Fitting a nanobody to an acidic surface of a DsrE family protein

How does a protein hold on to a surface crowded with carboxylates? These groups are comfortable in water, and covering them is costly unless the binder supplies hydrogen bonds or positive charges in return. Our site, on a DsrE family protein, mixes such acidic side chains with hydrophobic ones, so a binder faces two kinds of chemistry at close quarters.

Here is the target: MVNAAIVILAGTESHADTGRLVNGLEAAKEFAENDEDELELIFDGAGTQWVEELEDEDHDYHDLYESVQDEAAVCDYCAGAFGVDDAVEDQGLVRIDENEGHPSVRSMVDDDYEIITF

And here is the starting nanobody: QVQLVESGGGMVQPGGSLRLSCAASGFLFVTHAMSWVRRAPGKGPEWVSVILAGDDTTSYADSVEGRFTISRDNAKNTLYLQMNSLKPEDTALYYCARARKLDPDDFDYWGQGTQVTVSS

Co-folded model of the target and the binder:
Amino acid sequence: MVNAAIVILAGTESHADTGRLVNGLEAAKEFAENDEDELELIFDGAGTQWVEELEDEDHDYHDLYESVQDEAAVCDYCAGAFGVDDAVEDQGLVRIDENEGHPSVRSMVDDDYEIITF
Amino acid sequence: QVQLVESGGGMVQPGGSLRLSCAASGFLFVTHAMSWVRRAPGKGPEWVSVILAGDDTTSYADSVEGRFTISRDNAKNTLYLQMNSLKPEDTALYYCARARKLDPDDFDYWGQGTQVTVSS
């Protein structure tokens, strides 16, 4: 039984960024497939842009995203800052604002989450 | 480990009020929709109310709407149910339940329940 927080920070502008996204989503999927694990998948910073981009059914990684989408949450402040509020609302994604509009890293540590950033 | 612990139940006369609490631990409370479900004697489970994560949108079963208020305190990891104008038909074991994200009808963890009895 593991508490894992997979945090996607990589933006959308390069092949390397896409590689980090994919590795993060695959890691999230691995935890999601173990029923004894608690998973948070968090899109933060420039990474919030992915929820808009991956919504496109023709995107190569749309199906991978969809497989973990029900685990996803976004940083509230960053969703606004990166202009993806509409995509977040359309998908019904949870917005986390616990720490001045951001996810609270301290709360996740306090709840024994292993925090892994991509 | 996910834990949900209900409290605040008891005996009350018709027309009375009770406030139920559910202490949550072992998961990131703020990201989960939470529900109250009740089980009257000899009956199956009946959904009572849900509060969604994020914007705290609430919904109620027709039988309790206007009388019950669900709320949450994310800083205390606590879910509440304020029950007013109680009726004998509200007598039940009340459970706190955690919904899976994006499927508020699919509950993956339950508490042990707290008994509410409404009688003269």

All the structures and binding outcomes we discuss are computed, not measured. Residues are numbered sequentially along each chain, without an antibody numbering scheme.

At the start, the binder's CDR1 loop lays Leu28 against target Glu40 and Met108, while its Thr31 hydrogen-bonds to Glu40 and rests on target Val94 and Ile96. From CDR3, Arg98 and Lys101 form salt bridges with target Glu38 and Glu40, respectively. Each round makes one or two swaps in the best binder so far, which we call the reference.

We begin with L28I/V30S, which is predicted to diminish binding. In the reference, Leu28 is well seated, and binder Val30 grazes target Val94, Ile96 and Glu98. The variant cannot be placed reliably on the target. Reshaping one hydrophobic side chain and making another polar may spoil the fit, but we cannot divide the blame.

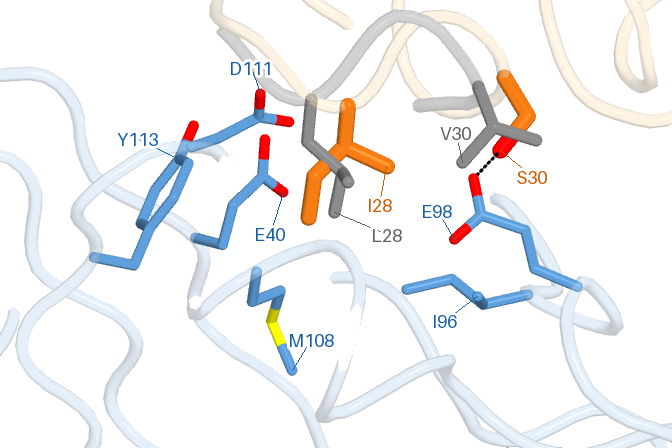
L28I/V30S is shown near target Glu40, Ile96 and Met108, with old side chains in gray, new ones in orange and target residues in blue. Only one of the repeated predictions is pictured each time, with dashes for its possible hydrogen bonds; only those that persist from model to model count as bonds in the text.

With F27P, predicted affinity stays about level. Binder Phe27 only skims the target, whereas proline sits against target Ser107 and Asp111, and the nanobody shifts. The backbone of binder Leu28 trades its hydrogen bond to target Tyr113 for one to Glu98, and other contacts come and go. Gains and losses seem to cancel, and we keep phenylalanine.

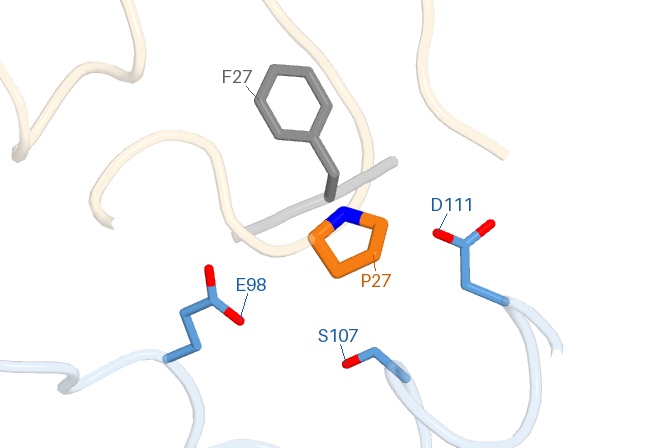
F27P appears beside target Glu98, Ser107 and Asp111, with the old binder laid onto the new pose.

The pair F27H/L102I underperforms in silico. Binder Leu102 lies against target Gln69 and Asp70 beforehand, but afterward there is no trustworthy arrangement to inspect. Either swap could be responsible, and neither is kept.

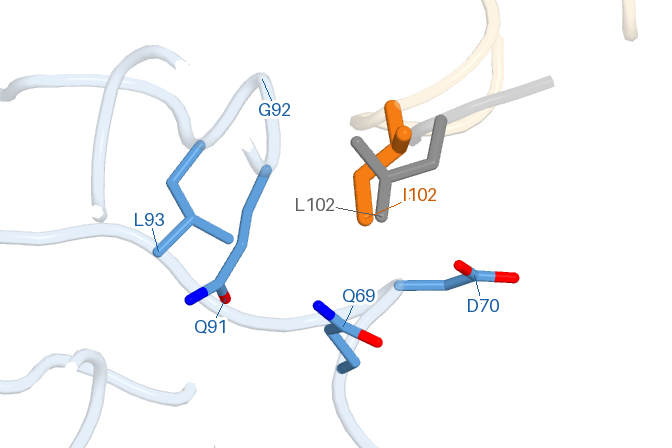
The L102I swap is drawn with target residues including Gln69 and Asp70.

Next comes K101H, and predicted affinity decreases. Besides its salt bridge to target Glu40, the binder's lysine donates a hydrogen bond to the backbone of target Glu71. Histidine is shorter and mostly neutral, so it probably cannot do both jobs, although its position is too uncertain to check. Lysine stays.

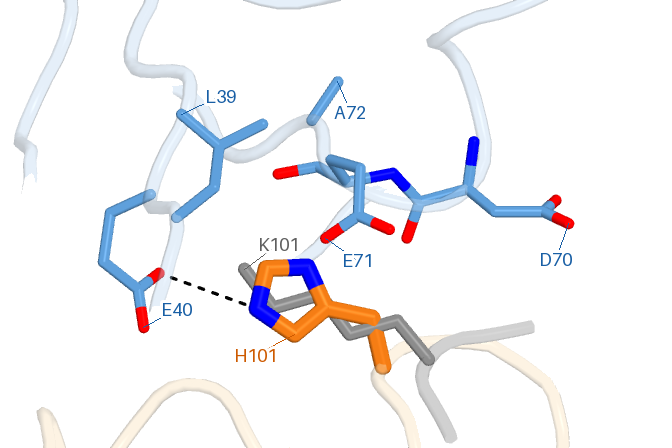
K101H is shown among target Leu39, Glu40 and Glu71.

F27V/V30H is also predicted to diminish binding. Both original binder residues touch the target only lightly, and the variant has no dependable placement, so the contacts do not explain the loss. The reference stands.

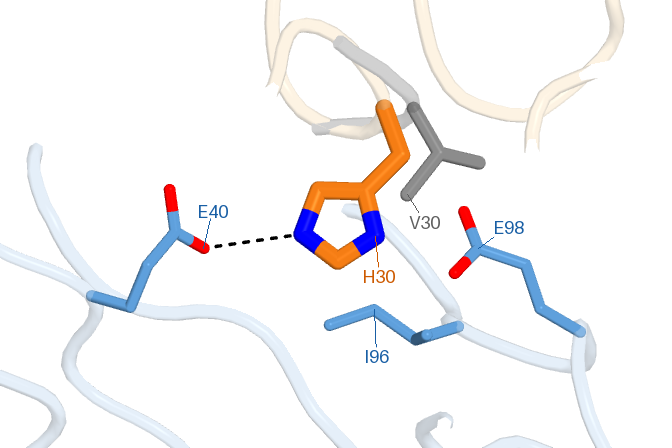
The V30H swap is seen with target Glu40, Ile96 and Glu98.

With T31N/H32F, predicted affinity decreases sharply. Binder Thr31 suits its mixed surroundings, offering a hydroxyl to target Glu40 and a methyl group for the hydrophobic neighbors, while binder His32 merely brushes Glu40. Losing that threonine is a plausible cause, but the swaps come together and the new geometry is unresolved. We discard both.

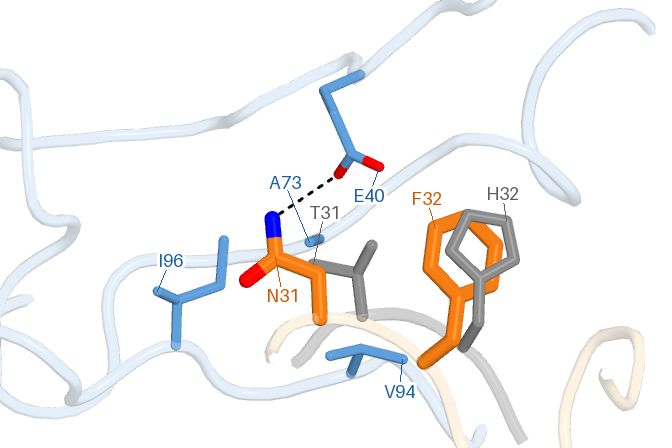
T31N/H32F is drawn beside target Glu40, Ala73, Val94 and Ile96.

H32R/F107L makes little difference in silico. Binder position 32 exchanges a faint contact with target Glu40 for a faint one with Glu38, and position 107 has no lasting contact with either side chain. A positive charge near these carboxylates is apparently no guarantee of a salt bridge. Neither swap goes forward from this round.

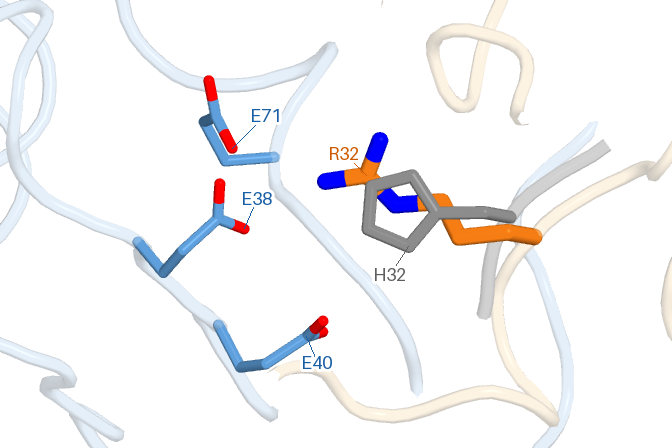
The H32R swap is shown near target Glu38, Glu40 and Glu71.

Now F27H comes alone, and it underperforms in silico. The binder's phenylalanine has only glancing contacts with target Glu38, Asp111 and Tyr113, yet histidine leaves the complex poorly defined. Since proline is tolerated, polarity may be the trouble. This swap could also account for the F27H/L102I result, leaving isoleucine's effect unknown. Phe27 remains.

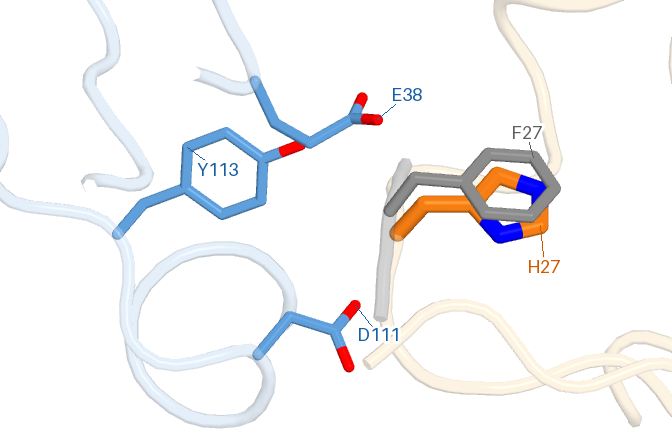
F27H appears with target Glu38, Asp111 and Tyr113.

D56G, in CDR2, leaves predicted binding essentially unchanged. Neither aspartate nor glycine engages the target consistently, so there seems little to gain or lose, and the reference holds.

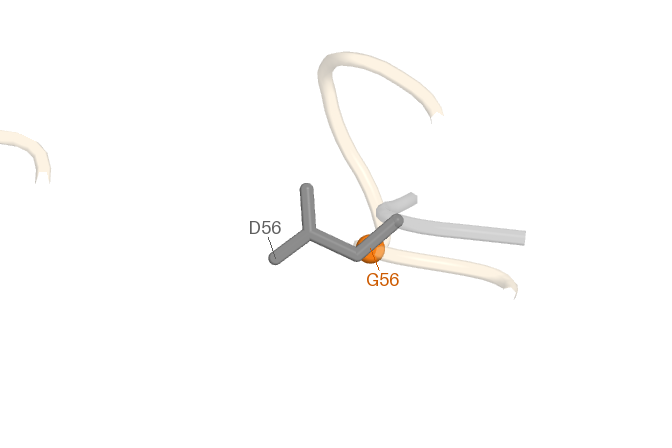
D56G is shown with no target residue close enough to draw.

For D105R, in CDR3, predicted affinity again holds steady. You might expect a charge reversal to help against an acidic target, but neither side chain finds a regular partner there. We keep aspartate.

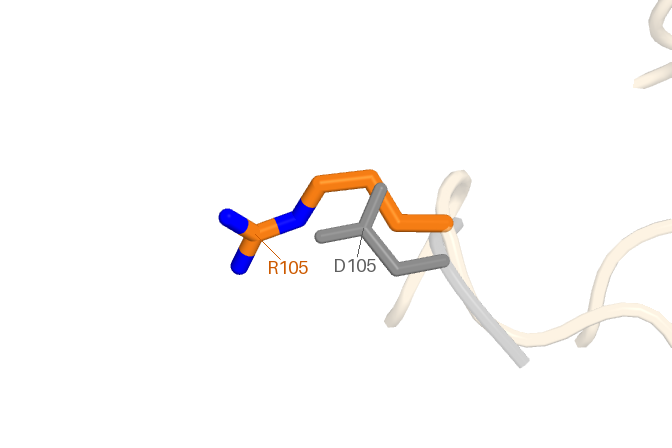
D105R is pictured without target residues, as none lies near enough.

L102T is predicted to boost binding, and it becomes the reference. Where leucine presses on target Gln69 and Asp70, threonine just brushes Asp70 and Glu71. Binder Ala53 also loses its contact with target Val94, and binder Lys101 its hydrogen bond to the Glu71 backbone. The contacts therefore do not explain the gain. Perhaps a small polar side chain lets the nearby carboxylates stay better hydrated.

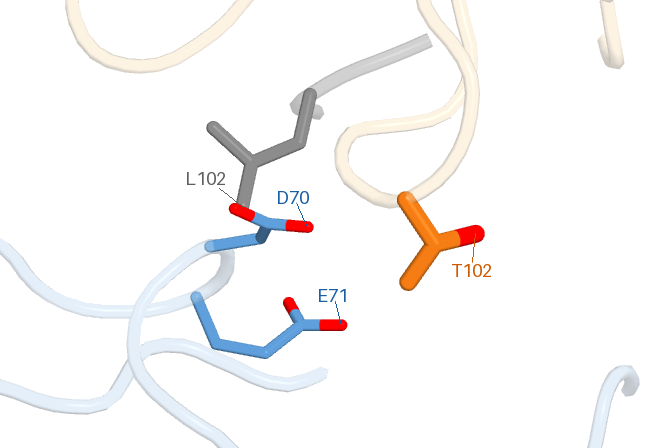
L102T is seen beside target Asp70 and Glu71, with the old binder laid onto the new pose.

Against this new reference, G54P underperforms in silico. Binder Gly54 scarcely reaches target Val94, while proline nestles against Gly92, Leu93 and Val94, and binder Leu28 gains contact with target Tyr113. The added packing does not pay, possibly because proline's rigid ring strains CDR2. Glycine stays.

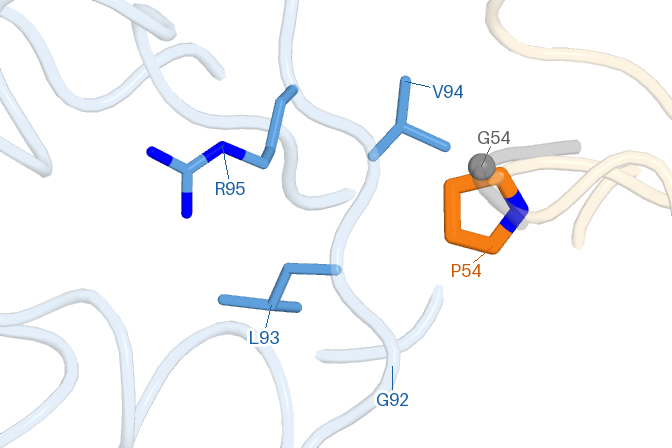
G54P is drawn with target Gly92, Leu93, Val94 and Arg95.

With H32Y/F107L, predicted affinity increases, and both swaps enter the reference. Binder His32 only grazes target Glu38 and Glu40, but the longer tyrosine forms a hydrogen bond to Glu38. Binder position 107 still has no stable contact. Tyrosine is the likelier contributor, though this round alone cannot establish that.

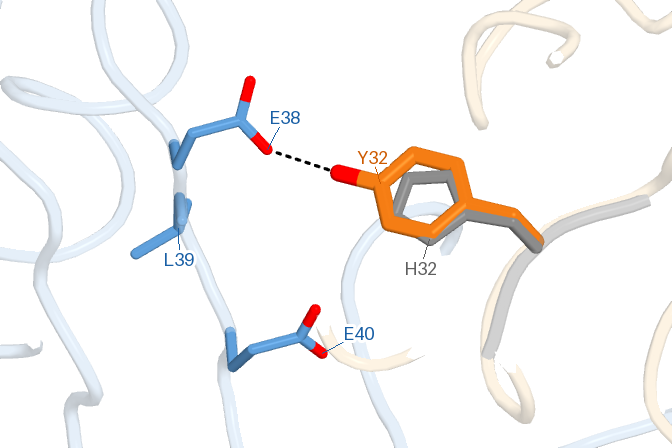
The H32Y swap is shown beside target Glu38, Leu39 and Glu40.

V30I outperforms that reference in silico and is carried forward. The binder's valine makes loose contact with target Val94, Ile96 and Glu98, whereas isoleucine settles against Ile96. One extra carbon plausibly closes a gap between hydrophobic surfaces.

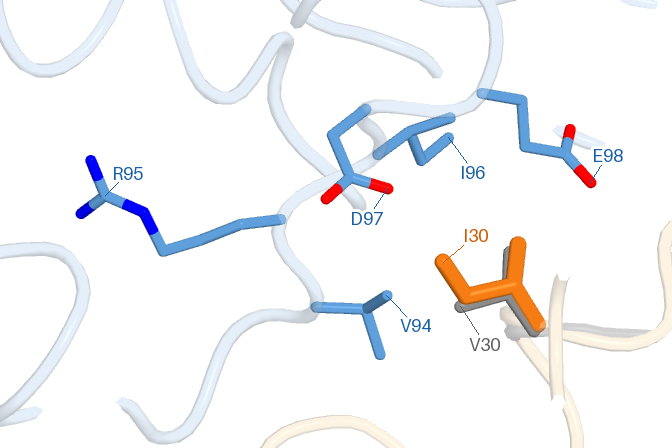
V30I appears alongside the target stretch from Val94 to Glu98.

G54S has no clear effect on predicted binding. Serine rests against target Gly92, in place of glycine's slight contact with Val94. Its tolerance fits the idea that proline's rigidity is the problem at this position, but extra contact again earns nothing, and we retain glycine.

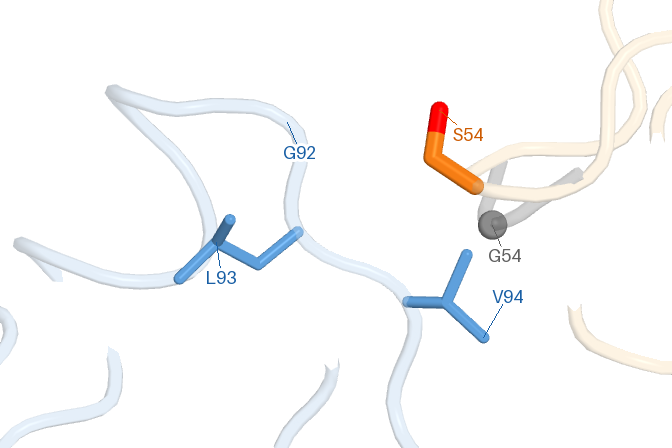
G54S is pictured with target Gly92, Leu93 and Val94.

Y32H/T102L restores two starting residues and is predicted to diminish binding greatly. Histidine gives up the hydrogen bond to target Glu38, and leucine once more leans on target Asp70. We seem to lose a good partner for one carboxylate while crowding another with hydrocarbon. The reference is unchanged.

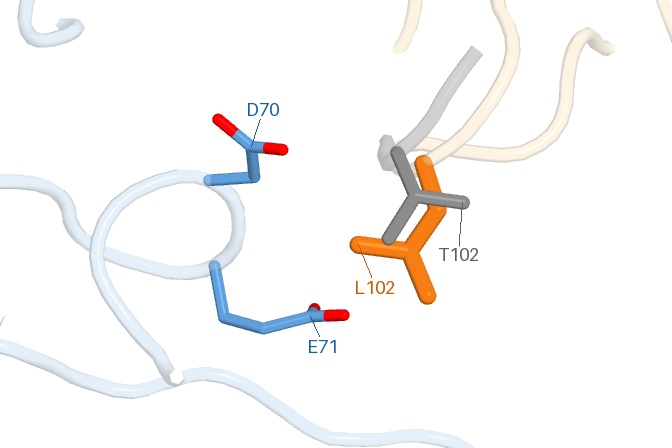
The T102L swap is drawn near target Asp70 and Glu71.

With Y32H alone, predicted affinity decreases, though less steeply. The hydrogen bond to target Glu38 disappears, and histidine only skims Glu40. Binder Lys101 gains a salt bridge to target Glu71 and a hydrogen bond to its backbone, but these evidently do not compensate. This isolates the value of Tyr32, which we keep, and the larger loss in the double reversal supports a contribution from Thr102.

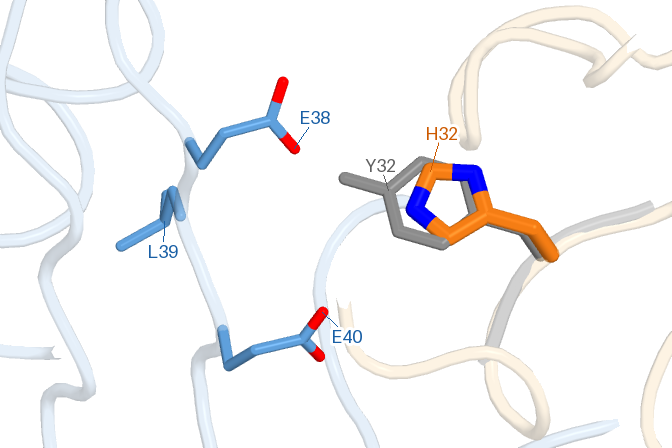
Y32H is seen with target Glu38, Leu39 and Glu40.

The best design overall thus carries V30I/H32Y/L102T/F107L. It far outperforms the starting nanobody in silico, and its interface is modelled with moderate confidence.

Its sequence is: QVQLVESGGGMVQPGGSLRLSCAASGFLFITYAMSWVRRAPGKGPEWVSVILAGDDTTSYADSVEGRFTISRDNAKNTLYLQMNSLKPEDTALYYCARARKTDPDDLDYWGQGTQVTVSS

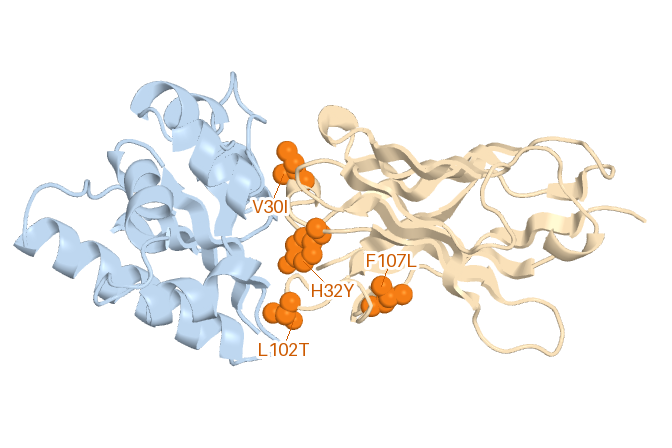
The whole final complex shows the target in pale blue and the binder in pale orange, with side chains that differ from the start as orange spheres.

So what does this target want from a binder? The predictions favor well-placed partners for its glutamates: binder Arg98 and Tyr32 for target Glu38, and binder Lys101 and Thr31 for target Glu40. Each carboxylate receives a long, positively charged side chain and a hydroxyl. Beside these, they favor aliphatic packing, with binder Leu28 on target Met108 and binder Ile30 on target Ile96. At binder position 102, next to target Asp70 and Glu71, they prefer small, polar threonine to leucine.

The same predictions argue against histidine at binder positions 27, 32 and 101 and proline at 54, and they give no reward for the charge changes away from the interface. What they favor is a side chain with both the reach and the chemistry to suit its particular neighbor on the target.